Substitutions in a nanobody against an amidotransferase domain protein

The starting design is a 126-residue nanobody that rests its CDR2 and CDR3 loops on a mostly helical face of an Asn/Gln amidotransferase domain-containing protein from Zingiberales. All structures and rankings here are computed predictions, not measurements of binding.

Target sequence: MKLIVDPAAIEALVDKVLAANPKQLEQYRAGKTRLQGFFAGQVMKESKGKANPLVLNKILGVKLKGES

Starting design: QVQLVESGGGLVQAGGSLRLSCAASGRTSSLANMGWFRQAQGKEREFVATIMLKFGYTYYTNSVKGRFTISRDDATNTVYLQMNSLKPEDTAIYYCAAAKYFFPLNYIREEDVDYWGQGTQVTVSS

Numbering is sequential along each chain, not by an antibody scheme. In CDR2, Met52, Phe55, Tyr57 and Tyr59 cover target Leu3, Met44, Gly49, Pro53 and Leu54. In CDR3, Tyr101 and Phe102 lie along the target helix from Arg34 to Gly41, Leu105 meets target Pro53 and Leu54, and Asn106 hydrogen-bonds to target Gln36. Binder Asp112 and Asp114 hold target Arg34 through a backbone hydrogen bond and a salt bridge, respectively. Each variant is built on and compared with the template, the best design so far. Substitutions always refer to the binder.

Phe102→Tyr + Pro104→Tyr + Glu111→Trp ranks worse than the starting design. Tyr102 keeps target Gly41 but loses Ala40, Tyr104 only grazes target Pro53, and Trp111 finds no steady partner. The added aromatic bulk seems to buy no useful packing.

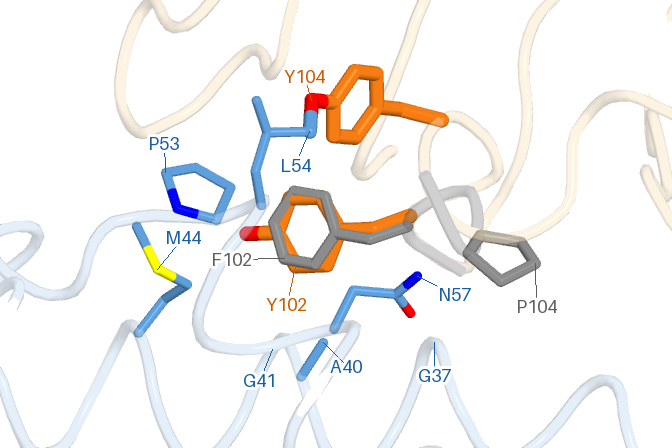
Phe102→Tyr and Pro104→Tyr near target Gly41 and Pro53, with old side chains gray, new ones orange and target residues blue. Each close-up shows one of several predicted models, with close polar atoms joined by dashes; the text follows the consensus of the predictions, so the two can differ.

Phe55→Tyr gives a predicted gain and becomes the template. The CDR2 ring lies against target Met44 and Gly49 with or without the hydroxyl, so the contacts do not explain the improvement.

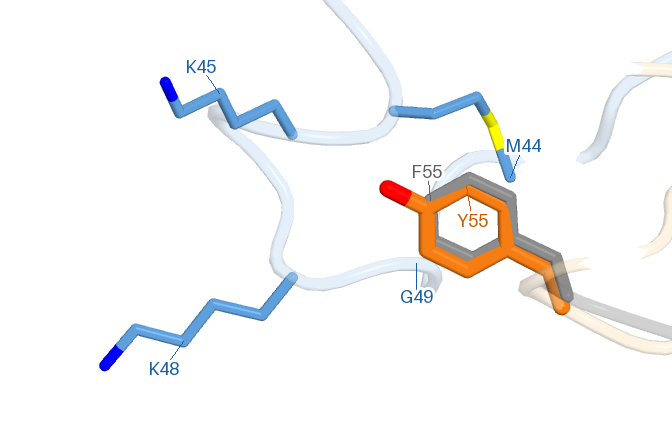
Phe55→Tyr beside target Met44, Lys45, Lys48 and Gly49.

Phe102→Tyr alone leaves the ranking about level and is not kept. The ring again retains target Gly41 and gives up Ala40, apparently at little cost.

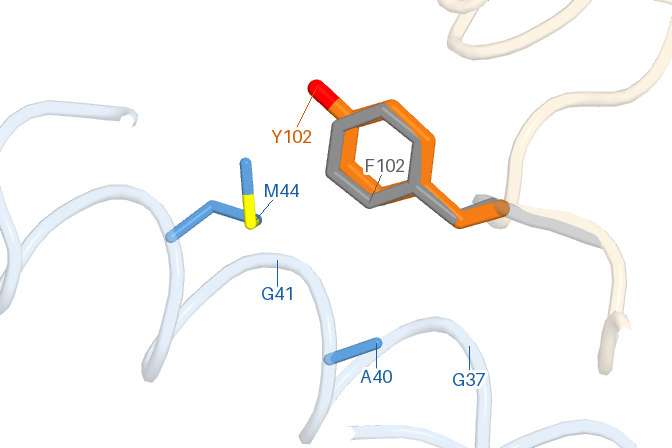
Phe102→Tyr beside target Gly37, Ala40, Gly41 and Met44.

Pro104→Leu + Asn106→Ile brings a predicted loss. Leu104 presses on target Gln36, which proline only brushed, while Ile106 trades the hydrogen bond to Gln36 for contact with target Lys58. Binder Leu105 also slips off target Asn57, suggesting that the larger side chains reposition this part of CDR3.

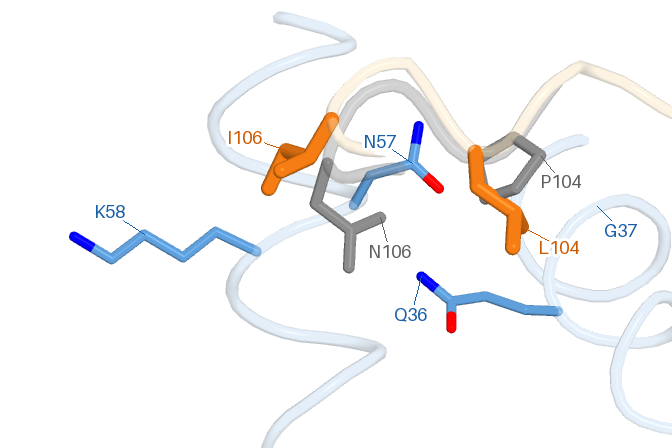
Pro104→Leu and Asn106→Ile near target Gln36, Asn57 and Lys58.

Tyr55→Ser + Phe102→Ile ranks far worse. Ile102 shifts from target Ala40 and Gly41 to Gly37 and Ala40. Serine hardly reaches target Met44, and neighbouring binder Tyr57 loses both Met44 and its hydrogen bond to the target Gly49 backbone. Removing the ring may loosen CDR2, though the two effects cannot be separated.

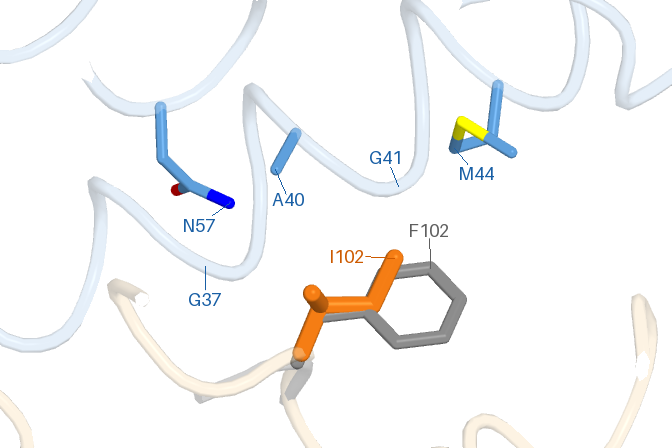
Phe102→Ile beside target Gly37, Ala40 and Gly41.

Phe102→Tyr + Asn106→Pro ranks better, and both are carried forward. Tyr102 covers target Ala40 and Gly41 as phenylalanine did, while Pro106 gives up the bond to target Gln36 without a steady replacement. Since Tyr102 alone was neutral on this template, proline is the likelier source of the gain, perhaps by stiffening the loop.

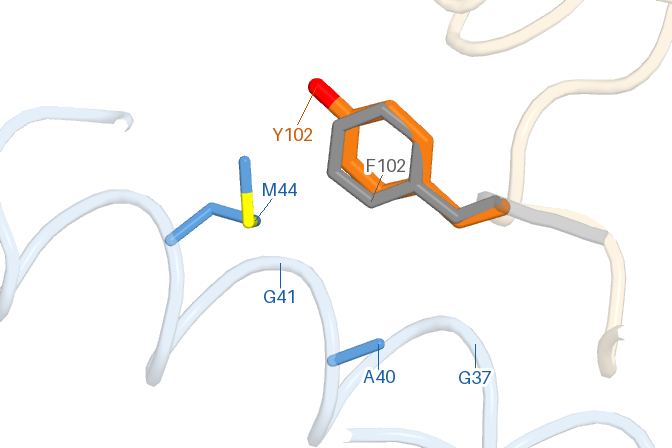
Phe102→Tyr near target Ala40 and Gly41.

Phe103→Ala + Leu105→Tyr + Glu111→Asp produces a large predicted loss. Positions 103 and 111 remain marginal contacts, and Tyr105 meets target Pro53, Leu54 and Asn57 as leucine did. Binder Tyr59, however, loses target Leu54, possibly crowded out by the new ring.

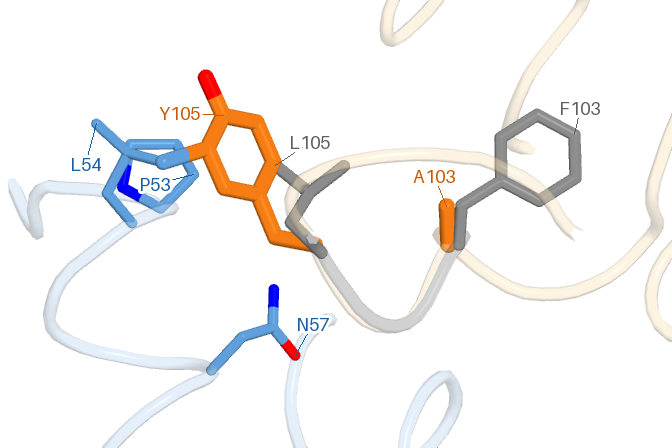
Leu105→Tyr and Phe103→Ala near target Pro53, Leu54 and Asn57.

Ala99→Pro + Tyr102→Phe + Leu105→Arg ranks far worse, and the complex cannot be placed reliably. Phe102 served in earlier templates, so suspicion falls on the charge introduced beside nonpolar target Pro53 and Leu54, or on proline constraining the base of CDR3.

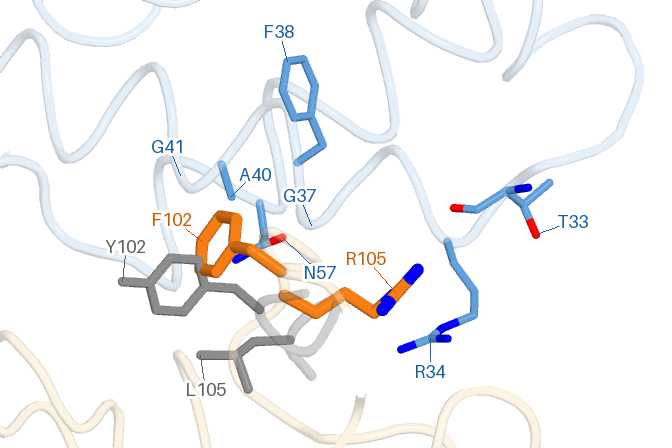
Tyr102→Phe and Leu105→Arg, overlaid on the template's pose near target Ala40, Gly41 and Asn57.

Asn33→Asp + Tyr55→Phe + Tyr102→Leu yields a predicted gain and becomes the template. Leu102 adds target Gly37 to Ala40 and Gly41, a stretch whose minimal side chains let a nonpolar group approach the helix closely. Phe55 adds target Lys48, and binder Pro106 settles on target Leu54 as Leu105 eases away from Pro53 and Leu54. Position 33, in CDR1, has no steady contact before or after. No single substitution can be credited.

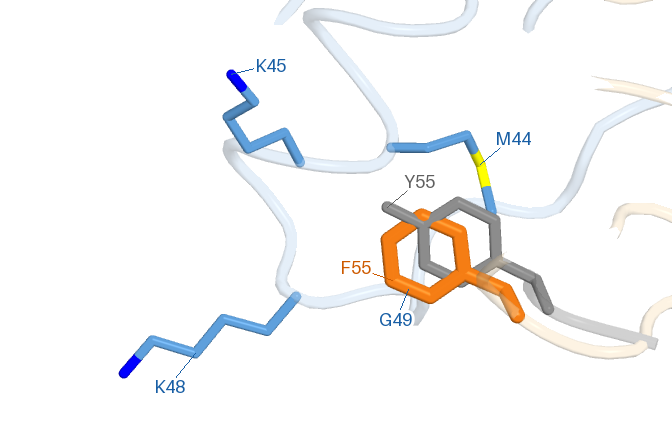
Tyr55→Phe beside target Met44, Lys48 and Gly49.

Tyr57→Phe + Tyr101→Glu + Leu105→Phe ranks far worse. Phe57 loses target Leu3, and Glu101 keeps target Gly37 and Phe38 but leaves Arg34 and Leu35. A carboxylate probably suits this greasy patch poorly, despite the nearby arginine. Phe105 gains target Pro53, Leu54 and a backbone hydrogen bond to Asn57, but binder Pro106 loses Leu54.

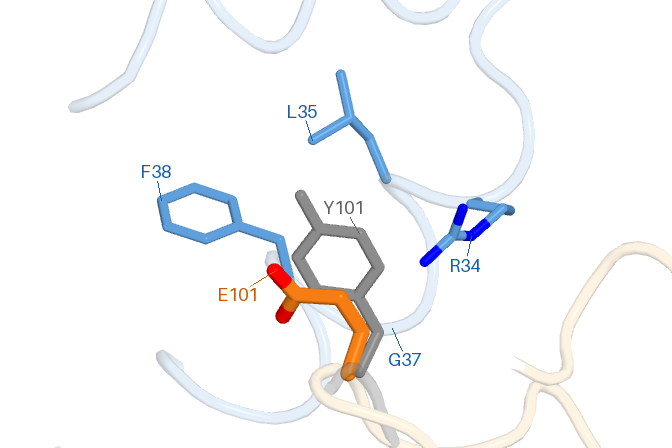
Tyr101→Glu beside target Arg34, Leu35, Gly37 and Phe38.

Tyr57→Gly + Leu105→Tyr is a predicted loss. Glycine has no side chain to cover target Leu3 and Pro53, and the backbone hydrogen bond from Tyr105 to target Asn57 does not appear to compensate.

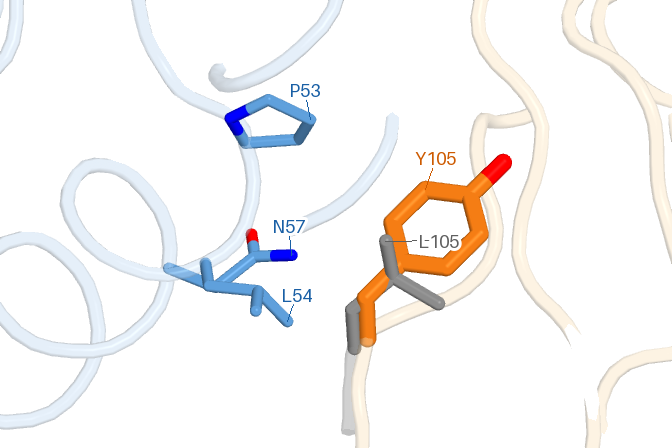
Leu105→Tyr near target Pro53, Leu54 and Asn57.

Ile108→Val + Arg109→Ser ranks better, giving a new template. Neither position steadily touches the target before or after, so any effect is presumably indirect, perhaps through the shape or charge of CDR3. Binder Leu105 gains a backbone hydrogen bond to target Asn57, Phe55 moves from target Lys48 to Lys45, and Met52 loses target Met44.

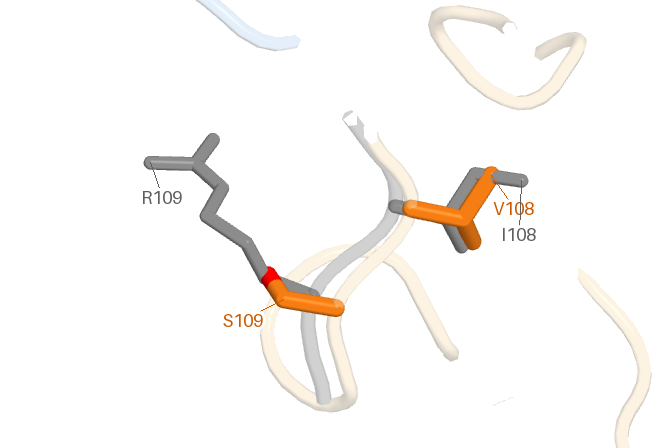
Ile108→Val and Arg109→Ser, with no target residue close enough to be drawn.

Phe55→Trp + Pro104→Ile makes little difference to the ranking and is set aside. The larger ring adds target Lys48, Ile104 leans on target Gln36, and the backbones of binder residues 101 and 102 bond to target Arg34. These additions may be offset by Leu102 leaving target Gly37 and Asp114 losing its salt bridge.

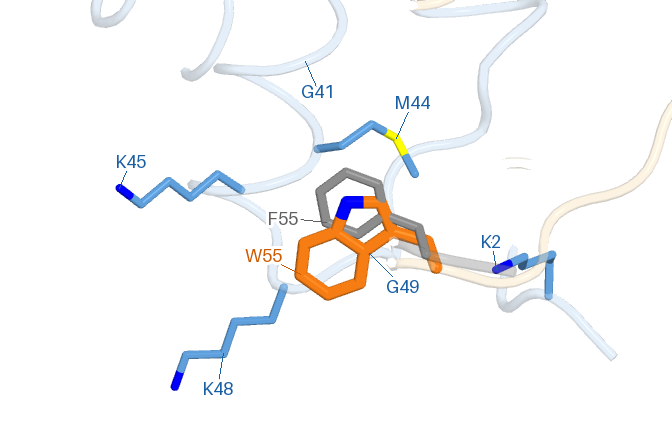
Phe55→Trp beside target Met44, Lys45, Lys48 and Gly49.

Lys100→Glu + Leu102→Lys gives a large predicted loss, with no dependable binding geometry. Lys100 had only skimmed target Arg34, whereas Leu102 sat against target Gly37, Ala40 and Gly41. Burying a charge on that uncharged surface is a plausible cause, though it is not isolated.

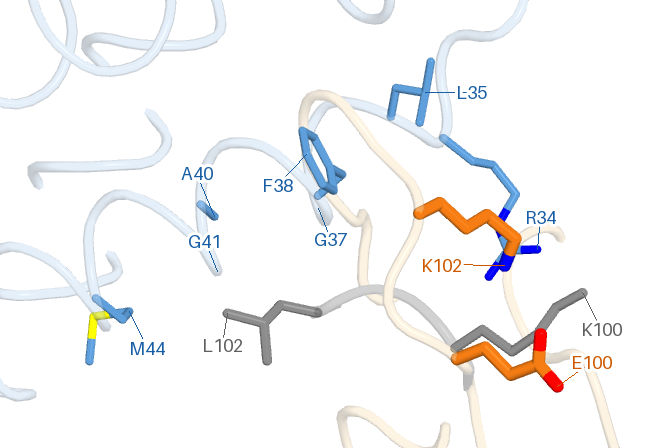
Leu102→Lys and Lys100→Glu, overlaid on the template's pose near target Arg34, Gly37, Ala40 and Gly41.

Tyr57→His + Tyr101→Leu + Pro104→Thr ranks about even, and the template stands. His57 keeps target Leu3 and Pro53, adding Met44 and a hydrogen bond to the Gly49 backbone. Leu101 loses target Leu35 but retains Arg34, Gly37 and Phe38, and its backbone bonds to Arg34. Thr104 stays peripheral, while the Asp114 salt bridge and the Leu105 hydrogen bond disappear. A polar ring at 57 and an aliphatic side chain at 101 thus seem tolerable together.

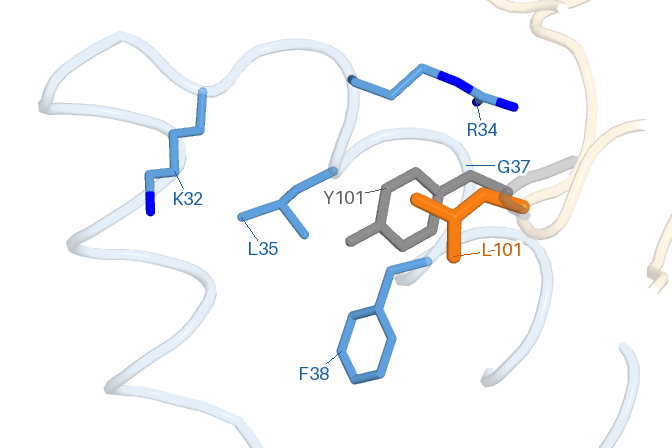
Tyr101→Leu beside target Arg34, Leu35, Gly37 and Phe38.

Met52→Ile + Leu102→Phe ranks worse. Ile52 still meets target Pro53, Phe102 adds target Met44 to leucine's contacts, and binder Phe55 shifts from target Lys45 to Lys48. Nothing here clearly accounts for the loss.

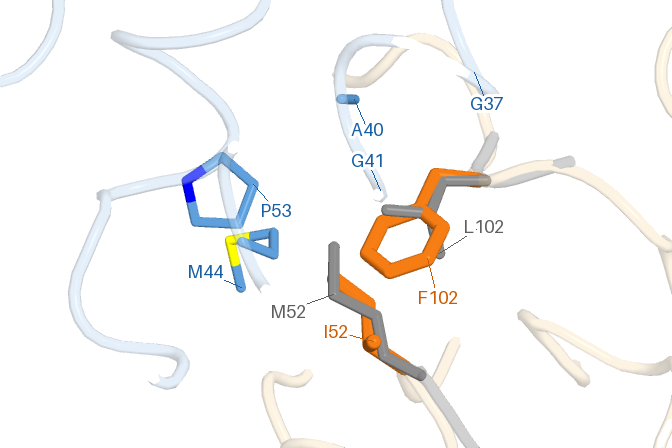
Leu102→Phe and Met52→Ile near target Gly37, Ala40, Gly41, Met44 and Pro53.

Tyr57→Asn + Leu105→Phe + Pro106→Ile incurs a large predicted loss. The shorter side chain at 57 misses target Leu3. Phe105 rests on target Pro53 and Leu54 without the backbone bond to target Asn57, Ile106 moves from target Leu54 to Lys58, and Leu102 leaves target Gly37. Both loops appear to be disturbed.

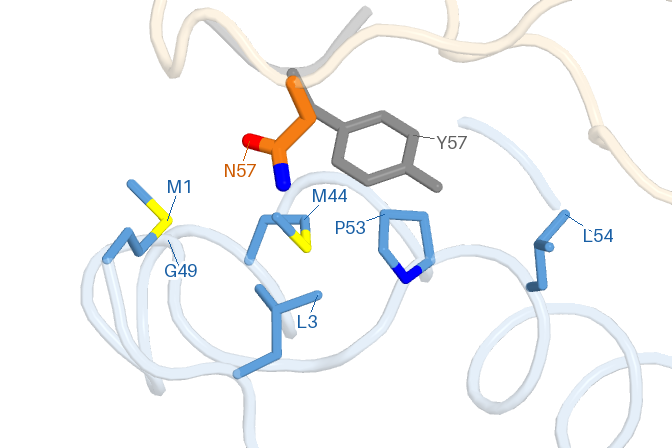
Tyr57→Asn near target Leu3, Met44 and Pro53.

Tyr101→His + Leu105→Glu ranks far worse and leaves the binder's placement uncertain. Both put more polar side chains beside nonpolar target surface, near Leu35 and Phe38 for 101 and Pro53 and Leu54 for 105, which may make burial costly.

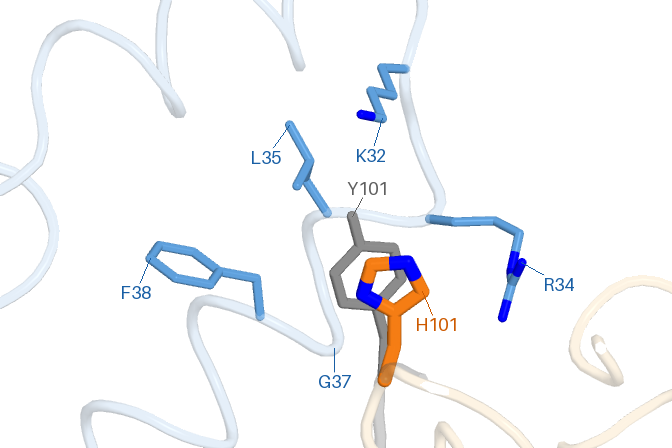
Tyr101→His, overlaid on the template's pose beside target Arg34, Leu35 and Phe38.

Leu102→Phe + Leu105→Phe + Pro106→Asn results in a large predicted loss. Phe102 exchanges target Gly37 for Met44, Phe105 trades the bond to target Asn57 for Pro53 and Leu54, and Asn106 leaves target Leu54 to graze Gln36. Binder Tyr57 regains target Met44 and its bond to Gly49, but this seems not to make up for the altered CDR3.

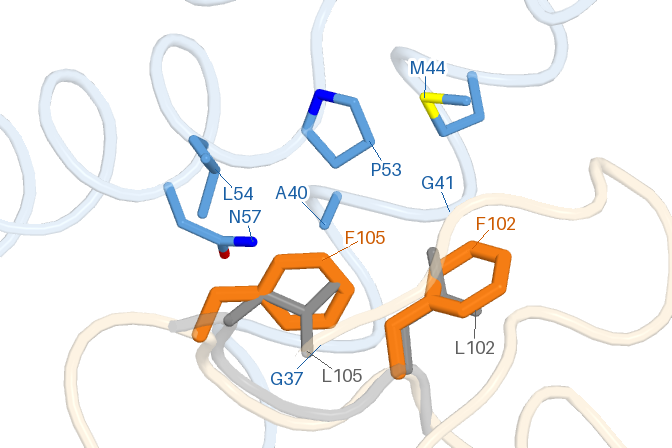
Leu102→Phe and Leu105→Phe near target Gly37, Met44, Pro53 and Leu54.

The best design overall is the last template, which differs from the start by Asn33→Asp + Phe102→Leu + Asn106→Pro + Ile108→Val + Arg109→Ser. It ranks far better than the starting design, and its interface is predicted with confidence.

Final design: QVQLVESGGGLVQAGGSLRLSCAASGRTSSLADMGWFRQAQGKEREFVATIMLKFGYTYYTNSVKGRFTISRDDATNTVYLQMNSLKPEDTAIYYCAAAKYLFPLPYVSEEDVDYWGQGTQVTVSS

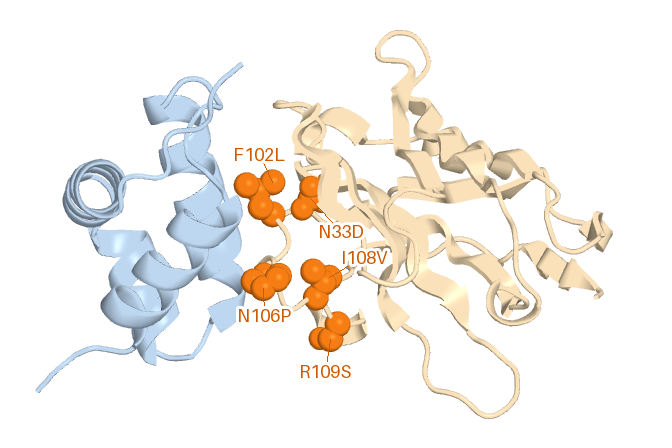
The final complex, with the target pale blue, the binder pale orange and side chains that differ from the start as orange spheres.

Against this target, the predictions favor close nonpolar packing from both loops. In CDR2, they favor an aromatic ring at 55 over target Met44 and Gly49 and tyrosine or perhaps histidine at 57 over target Leu3 and Pro53, flanked by Met52 and Tyr59 on target Pro53 and Leu54. In CDR3, they favor tyrosine or possibly leucine at 101 against target Arg34 to Phe38, leucine at 102 on the flat Gly37, Ala40 and Gly41 surface, and Leu105 followed by Pro106 beside target Asn57 and Leu54. Binder Asp112 and Asp114 engage target Arg34, although variants lacking the salt bridge can rank as well. The predictions disfavor charges at 101, 102 or 105, rings at 105, and small side chains at 55 or 57, with the caution that each of these appeared only alongside other substitutions.